Engineer: A tyrosine on a helix marks this site on the target, a DUF4258 domain-containing protein from Polaribacter. The binder is a nanobody, numbered sequentially along its chain.

Target: MLIKRIGYYLVGLSIGSVAVYFFWQKKDASFDYGMDARTLKTIRIRKRLFSEEAKIAMEKYNIDTLKISTILYTGDVDFGKGNPRQKPCAEYYVTGKKELENVNLIIKRCDSTATIEKVIVD

Starting nanobody: QVQLVESGGGLAQAGGSLRLSCAASGRISSNYHFAWFRQPPGKEREFVAAGSWSTGSTYYADSVKGRFTISRDNAKNTVYLQMNSLKPEDTAVYYCAAYPDYPTDSEDPEIYWGQGTQVTVSS

Modelled complex:
């Protein structure tokens, strides 16, 4: 009977979907962990400064502090770019996600300050 | 510390609407931004919308522009996501987030997440 077979498949799919849903709910859905998250936190806790070049780019491309902060909480650090081991201040290349993926930040992190040196809009 | 509680999720038909709410408690200031993220089945959490408490600036993921609207009620310390013209692709766990714009003496520079609310859109 076709209707009973479809019913068995729908029940099976429903049970499987519920099981997958519970496993996802139990998984930590944290957005920021690992080295990227630690690096971005060290930037966020410092006094935030903007270079004149960064300010000009922010005005030109309509990049406000909401967008900058969103990148610092949710973005990616490209450790293959910038100079993360530079002294006395490290330099990081930070990229936004999704609708901010065309926005890149060059950030100079010193002992007490973090300066947005460049805002690069692709 | 900031605590966020989402509500308003559930089942919707394609083309329908839902309104998500996120009640914020704890130390909230005009320095805060608020956002909605979602995690579709089997995918990473993705940005949906963000807004500033101080300026009222908003921006949206391209996939939701024109269909979703982020807003807030200052009196209730509540953030909303109005979701219109829903698609099956909008099926996800939706998370409210809050984070300060810049560090202050009284505010930790942390992102705070709600527990999530399930939204399911059927064909």
């Amino acid at each position: 009977m076709l209707i009973k077979r479809i019913g068995y498949y729908l029940v099976g799919l429903s049970i499987g979907s519920v099981a997958v849903y519970f496993f996802w709910q139990k998984k930590d859905a944290s957005f920021d962990y690992g080295m990227d998250a630690r690096t971005l936190k060290t930037i966020r806790i410092r006094k935030r400064l903007f270079s004149e070049e960064a300010k000009i780019a922010m005005e030109k491309y309509n990049i406000d502090t909401l967008k900058i902060s969103t990148i610092l909480y949710t973005g990616d650090v490209d450790f293959g770019k910038g100079n993360p081991r530079q002294k006395p201040c490290a330099e990081y290349y930070v990229t936004g996600k999704k609708e901010l993926e065309n926005v890149n930040l060059i950030i100079k992190r010193c002992d007490s300050t973090a300066t947005i040196e460049k805002v690069i809009v692709d | 510390q900031v605590q966020l509680v989402e509500s308003g999720g559930g089942l919707a038909q394609a083309g329908g609407s839902l309104r998500l709410s996120c009640a914020a408690s704890g130390r909230i200031s005009s320095n805060y931004h608020f956002a909605w993220f979602r995690q579709p089945p089997g995918k990473e959490r993705e940005f949906v919308a963000a807004g500033s408490w101080s300026t009222g600036s908003t921006y949206y993921a391209d996939s939701v522009k024109g269909r979703f609207t982020i807003s807030r009620d200052n009196a209730k310390n509540t953030v909303y996501l109005q979701m219109n013209s829903l698609k099956p692709e909008d099926t996800a766990v939706y998370y409210c987030a809050a984070y300060p714009d810049y560090p202050t003496d009284s505010e930790d520079p942390e992102i705070y997440w709600g527990q999530g609310t399930q939204v399911t859109v059927s064909s």

How do they meet?

Analyst: The binder's CDR3 gathers around that tyrosine, target Tyr73, and reaches target Lys41, Arg44 and Ile45, while CDR1 and CDR2 cover target Leu66. Every structure and binding effect here is computed, and however believable, none is measured. Each mutant is compared with the reference, the best design so far.

Engineer: Binder Ile111, in CDR3, rests against target Tyr73. Should Ile111Thr be considered a downgrade from the starting design?

Analyst: Yes, a predicted downgrade. The mutant has no reliable pose, but smaller, more polar threonine probably covers the ring less well.

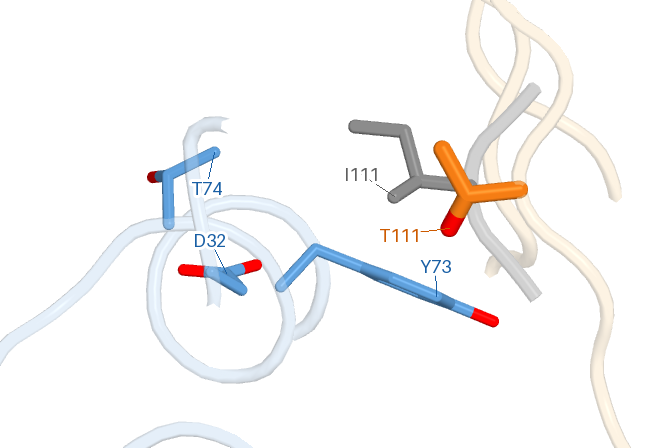
Ile111Thr laid onto the reference pose, with the old side chain gray, the new one orange, and target Asp32, Tyr73 and Thr74 blue. In every panel, a dashed line is a polar contact in that particular model; the description keeps to bonds found in a majority of the models.

Engineer: CDR3's Pro109 touches target Arg44 and Ile45, with a backbone hydrogen bond to the arginine. Does Pro109Gly make it bind better?

Analyst: No, predicted binding stays about the same, so the reference stands. Glycine keeps the bond and loses the packing, perhaps offset by a new backbone hydrogen bond between binder Asp62 and target Glu99.

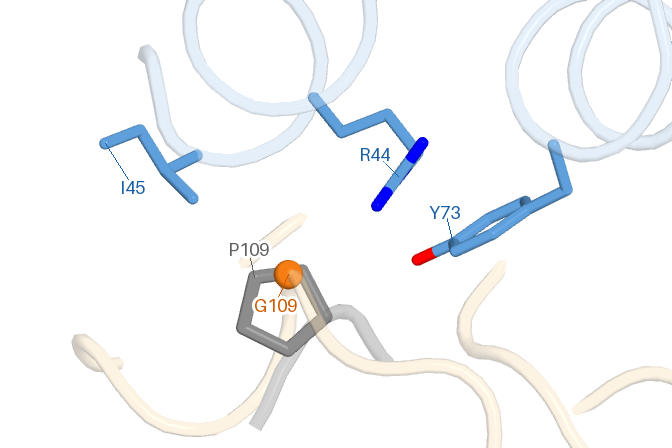
Pro109Gly beside target Arg44, Ile45 and Tyr73.

Engineer: Ala50, in CDR2, sits against target Leu66. Is binding gained or reduced with Ala50Val?

Analyst: Reduced, in the prediction. The new contacts are uncertain, but the space beside the leucine may fit a methyl group and not a branched side chain.

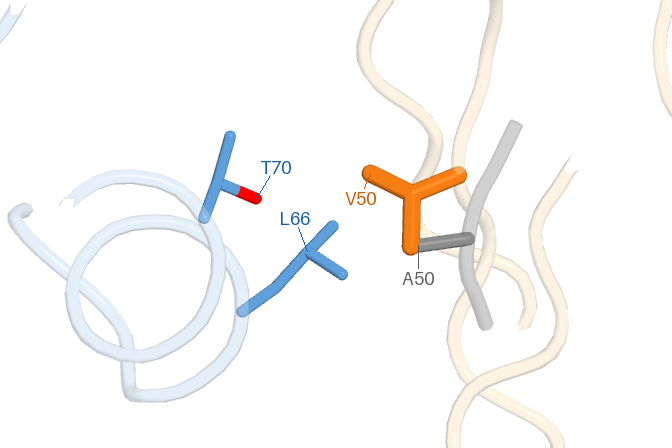
Ala50Val with target Leu66 and Thr70.

Engineer: Its neighbour Gly51 only grazes target Leu66. Does Gly51Pro impair binding?

Analyst: Yes, predicted binding is severely impaired, and no dependable pose emerges. With so little contact to lose, the likelier cause is that proline's constrained backbone distorts the start of CDR2.

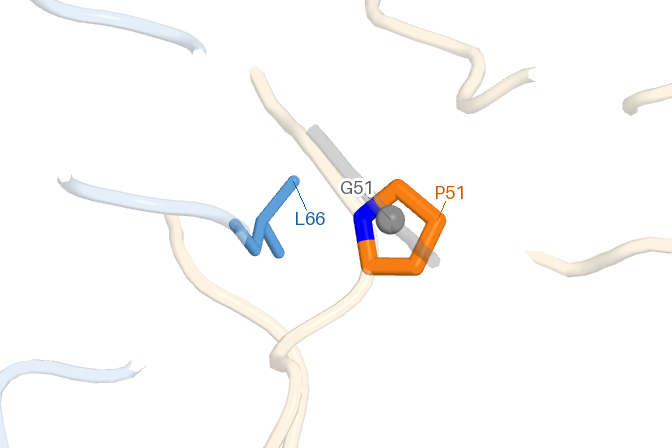
Gly51Pro laid onto the reference pose, near target Leu66.

Engineer: Ile111Trp replaces the binder's isoleucine on target Tyr73 with a large aromatic. Is that a downgrade?

Analyst: Yes, a large one as modelled, with the placement unresolved. Since threonine also loses, this position seems to want a hydrophobic side chain of moderate size.

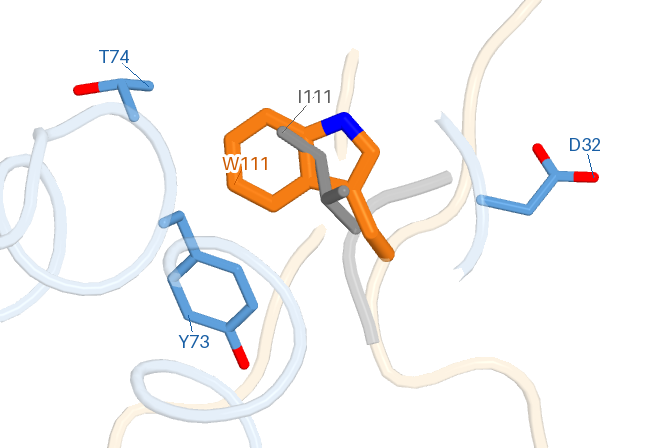
Ile111Trp with target Asp32, Tyr73 and Thr74.

Engineer: Pro103, in CDR3, lies on target Ile45. Does Pro103Glu improve binding?

Analyst: No, it is predicted to bind far worse, and its contacts cannot be trusted. Despite the target's nearby arginines, placing a carboxylate against isoleucine probably costs too much in lost hydration.

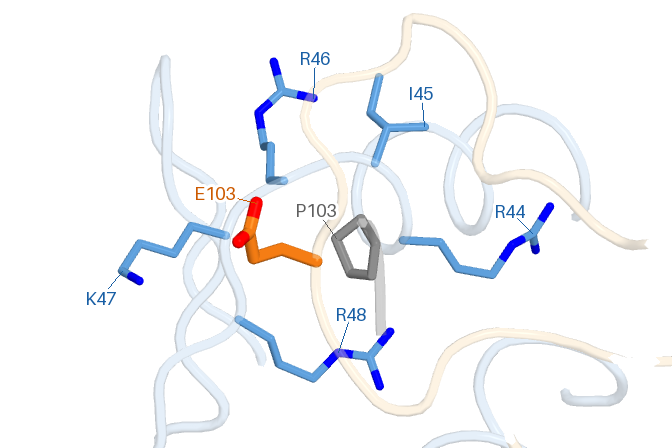
Pro103Glu beside target Arg44, Ile45, Arg46, Lys47 and Arg48.

Engineer: CDR2's Ser52 hardly reaches target Leu66. Is binding gained or reduced with Ser52Met?

Analyst: Sharply reduced, by prediction. A hydrophobic side chain might seem to suit the leucine, but no convincing complex results. There may be no room for one so long.

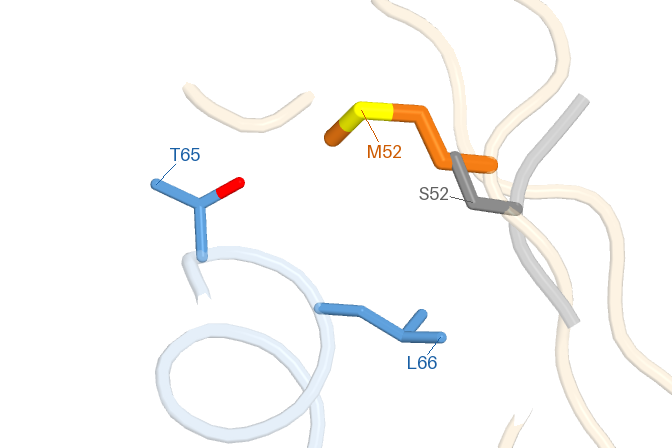
Ser52Met near target Thr65 and Leu66.

Engineer: Does Gly51Asn, at the binder glycine that brushes target Leu66, impair binding?

Analyst: Yes, modelled binding is impaired, though less than with proline. The pose is unclear, but both results suggest that CDR2 needs glycine's small size or backbone freedom here.

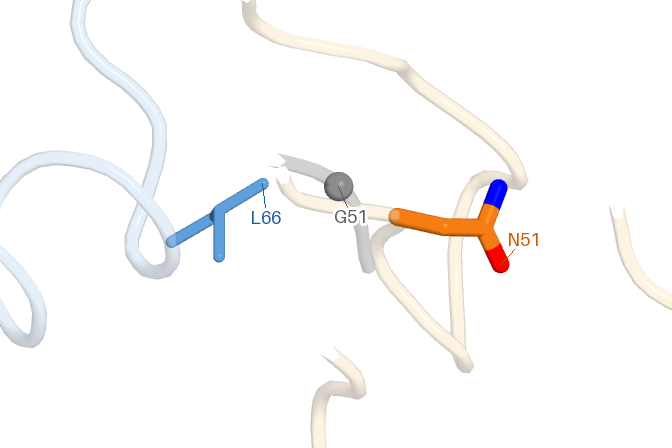
Gly51Asn next to target Leu66.

Engineer: Ser52Asp puts a charge where the binder's serine skims target Leu66. Should it count as a downgrade?

Analyst: Yes, a steep predicted downgrade, with no settled pose. Aspartate is shorter than methionine, so length alone is unlikely to explain both losses.

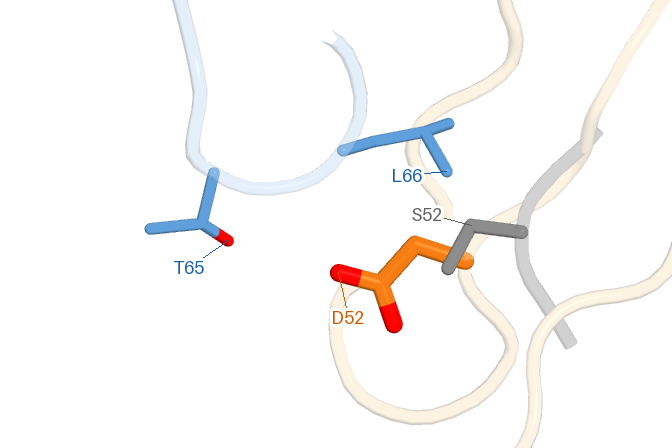
Ser52Asp with target Thr65 and Leu66.

Engineer: Tyr99, in CDR3, presses on target Thr70 and Tyr73 and hydrogen-bonds to the threonine. Does Tyr99Leu bind better?

Analyst: No, it is expected to bind worse. Its placement is uncertain, but leucine has neither a ring nor a polar group, and either could matter.

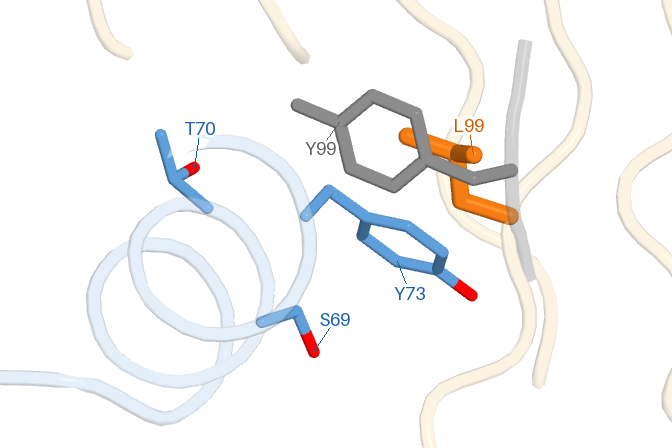
Tyr99Leu facing target Ser69, Thr70 and Tyr73.

Engineer: Back at binder Pro103, which lies on target Ile45, is binding gained or reduced with Pro103Leu?

Analyst: Neither; the prediction is essentially unchanged, and proline stays. Leucine still meets target Ile45, suggesting that nonpolar character is what counts. The pose shifts, bringing binder Phe47 to target Thr70 and binder Asp62 to target Glu99. In exchange, binder Asp101 loses its backbone bond to target Ser69, and binder Pro109 leaves target Ile45.

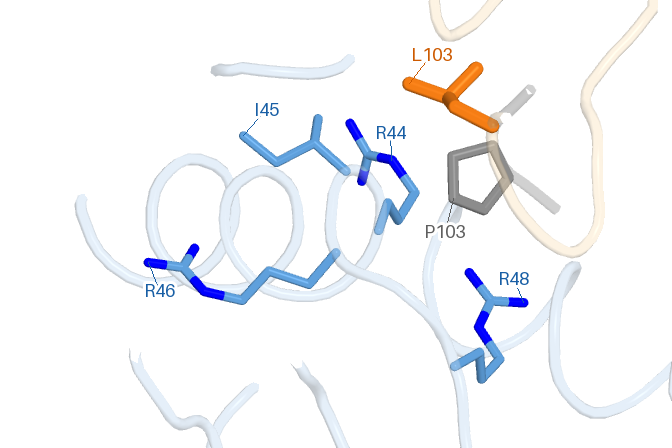
Pro103Leu among target Arg44, Ile45, Arg46 and Arg48.

Engineer: Tyr99Trp enlarges the binder ring that meets target Thr70 and Tyr73. Does it impair binding?

Analyst: No, predicted binding is left intact, though without a gain the edit is not kept. In a shifted pose, tryptophan stays on target Tyr73 and hydrogen-bonds to target Ser69. Binder Asp101 loses its bonds to that serine, while binder Tyr102 reaches target Phe50. Another ring with a hydrogen-bond donor can apparently stand in.

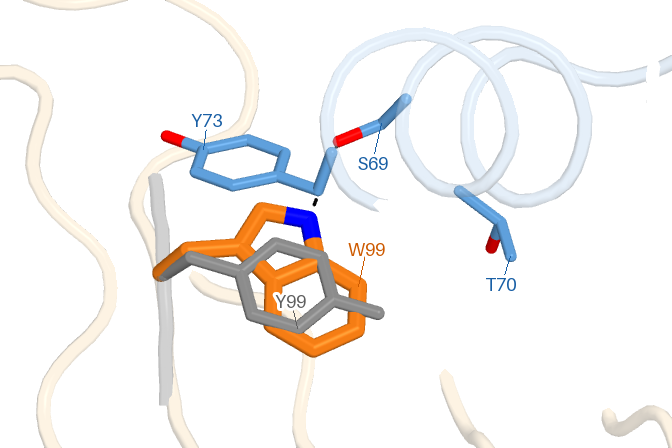
Tyr99Trp with target Ser69, Thr70 and Tyr73, the old binder laid onto the new pose.

Engineer: His33, in CDR1, leans on target Leu66. Is His33Asn a downgrade from the reference?

Analyst: No, a predicted upgrade, and this mutant becomes the reference. Asparagine keeps the leucine contact and adds a hydrogen bond to target Ser69. Its compact amide probably fits beside that hydroxyl better than the histidine ring does.

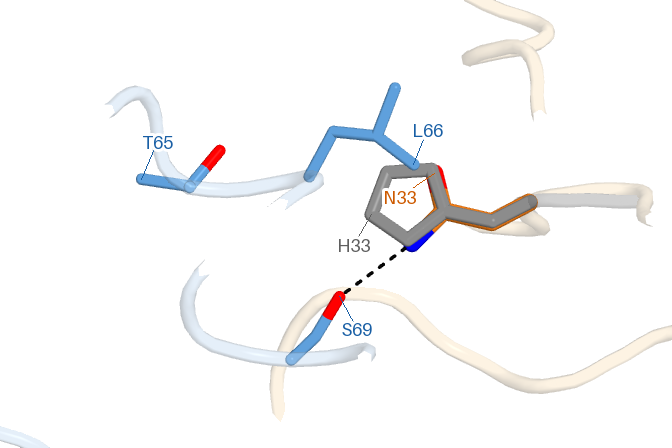
His33Asn beside target Thr65, Leu66 and Ser69.

Engineer: Binder Tyr99 now touches target Ser69, Thr70 and Tyr73, still bonding to the threonine. Does Tyr99Gln strengthen binding?

Analyst: No, computed binding is far worse, with no trustworthy pose. Glutamine can form hydrogen bonds, so polarity without a ring seems insufficient.

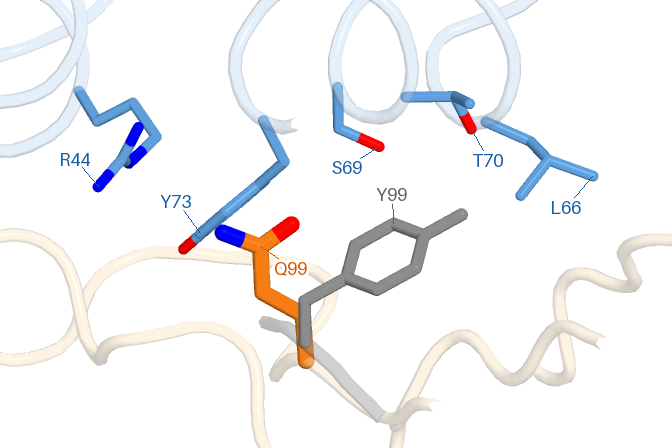
Tyr99Gln laid onto the reference pose, with target Arg44, Leu66, Ser69, Thr70 and Tyr73.

Engineer: Ser52Val makes the binder's serine at the edge of target Leu66 nonpolar and branched. Is binding gained or reduced?

Analyst: Greatly reduced, as modelled, and there are no reliable contacts to explain it. Methionine, aspartate and valine differ in chemistry but are all bigger than serine, which hints at a tight space or a loop-shaping role for its hydroxyl.

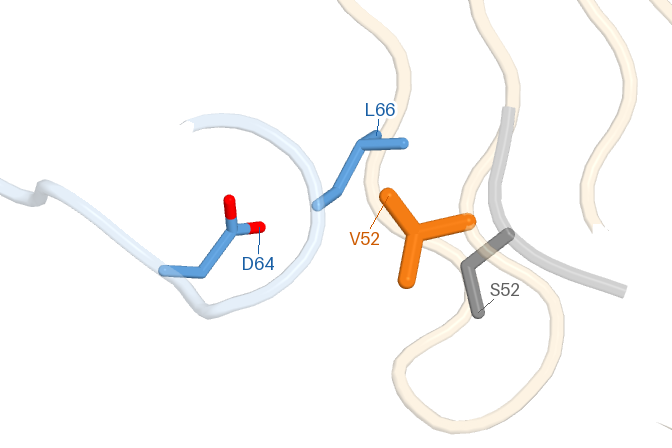
Ser52Val laid onto the reference pose, near target Asp64 and Leu66.

Engineer: With Asn33 in the binder, its Pro109 touches target Ile45 and has backbone hydrogen bonds to target Arg44 and Tyr73. Does Pro109Gly impair binding in this setting?

Analyst: No, it improves predicted binding and joins His33Asn in the reference. Glycine retains only the arginine bond, but binder Pro100 gains packing against target Tyr73, and binder Pro103 against target Arg46 and Arg48. A more flexible backbone may let CDR3 settle closer. The same edit is neutral in the starting design, so its benefit appears to depend on Asn33.

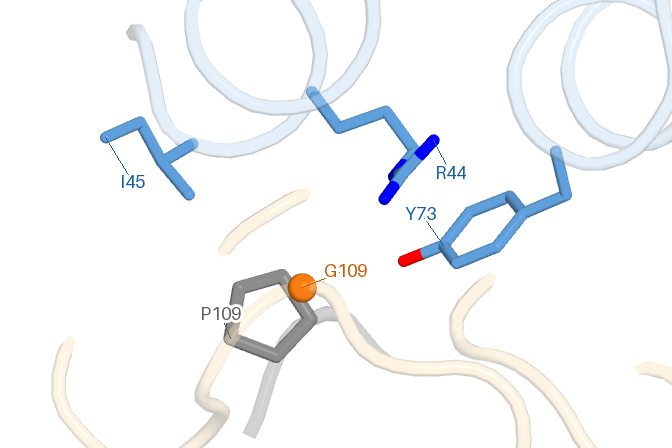
Pro109Gly with target Arg44, Ile45 and Tyr73.

Engineer: Binder Tyr99 lies across target Ser69, Thr70 and Tyr73 and hydrogen-bonds to Thr70. Is Tyr99Phe, which removes its hydroxyl, a downgrade?

Analyst: Yes, a large predicted downgrade. The ring touches target Leu66, Ser69 and Tyr73 but no longer engages Thr70, and binder Pro103 comes away from target Arg46 and Arg48. The hydroxyl probably helps position the wider loop.

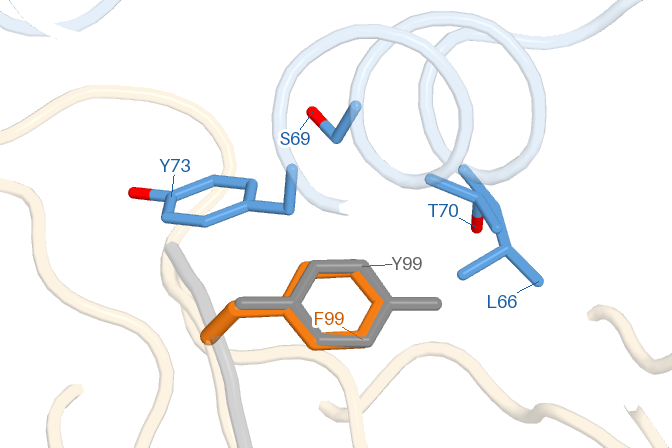
Tyr99Phe with target Leu66, Ser69, Thr70 and Tyr73, the old binder laid onto the new pose.

Engineer: Which design comes out best overall?

Analyst: The one carrying His33Asn and Pro109Gly. It is predicted to bind far better than the start, with moderate confidence in the modelled interface.

Final nanobody: QVQLVESGGGLAQAGGSLRLSCAASGRISSNYNFAWFRQPPGKEREFVAAGSWSTGSTYYADSVKGRFTISRDNAKNTVYLQMNSLKPEDTAVYYCAAYPDYPTDSEDGEIYWGQGTQVTVSS

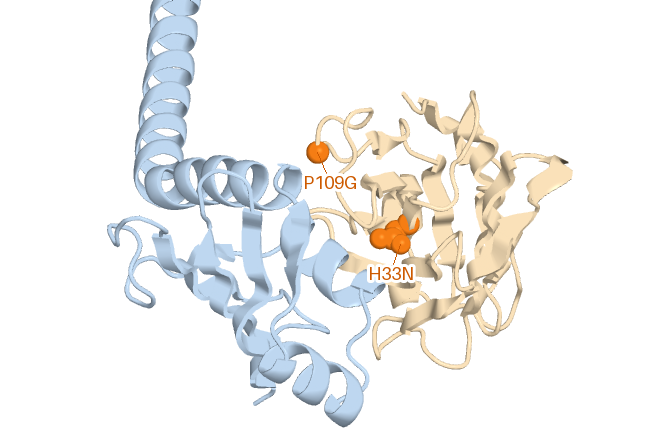
The whole final complex, target pale blue and binder pale orange, with His33Asn and Pro109Gly as orange spheres.

Engineer: So what does this target want from a binder?

Analyst: The predictions favor a CDR3 fitted around target Tyr73, using Tyr99, Pro100 and a medium-sized hydrophobic residue, Ile111. Binder position 99 does best with a ring that also donates a hydrogen bond. Position 103 suits a nonpolar residue against target Ile45. Asparagine is favored at binder position 33, on target Leu66, although its bond to target Ser69 is absent from the final model. Alongside it, glycine is favored at 109, keeping a backbone bond to target Arg44.

Binder Asp101 hydrogen-bonds to target Arg48, Thr65 and Ser69, binder Glu110 forms a salt bridge with target Lys41, and binder Phe37 and Tyr59 add packing, though no mutant tests these. In CDR2, the predictions favor leaving Ala50, Gly51 and Ser52 small beside target Leu66. They argue against extra bulk there, glutamate at 103, threonine or tryptophan at 111, and giving up either the ring or the hydrogen bond at 99.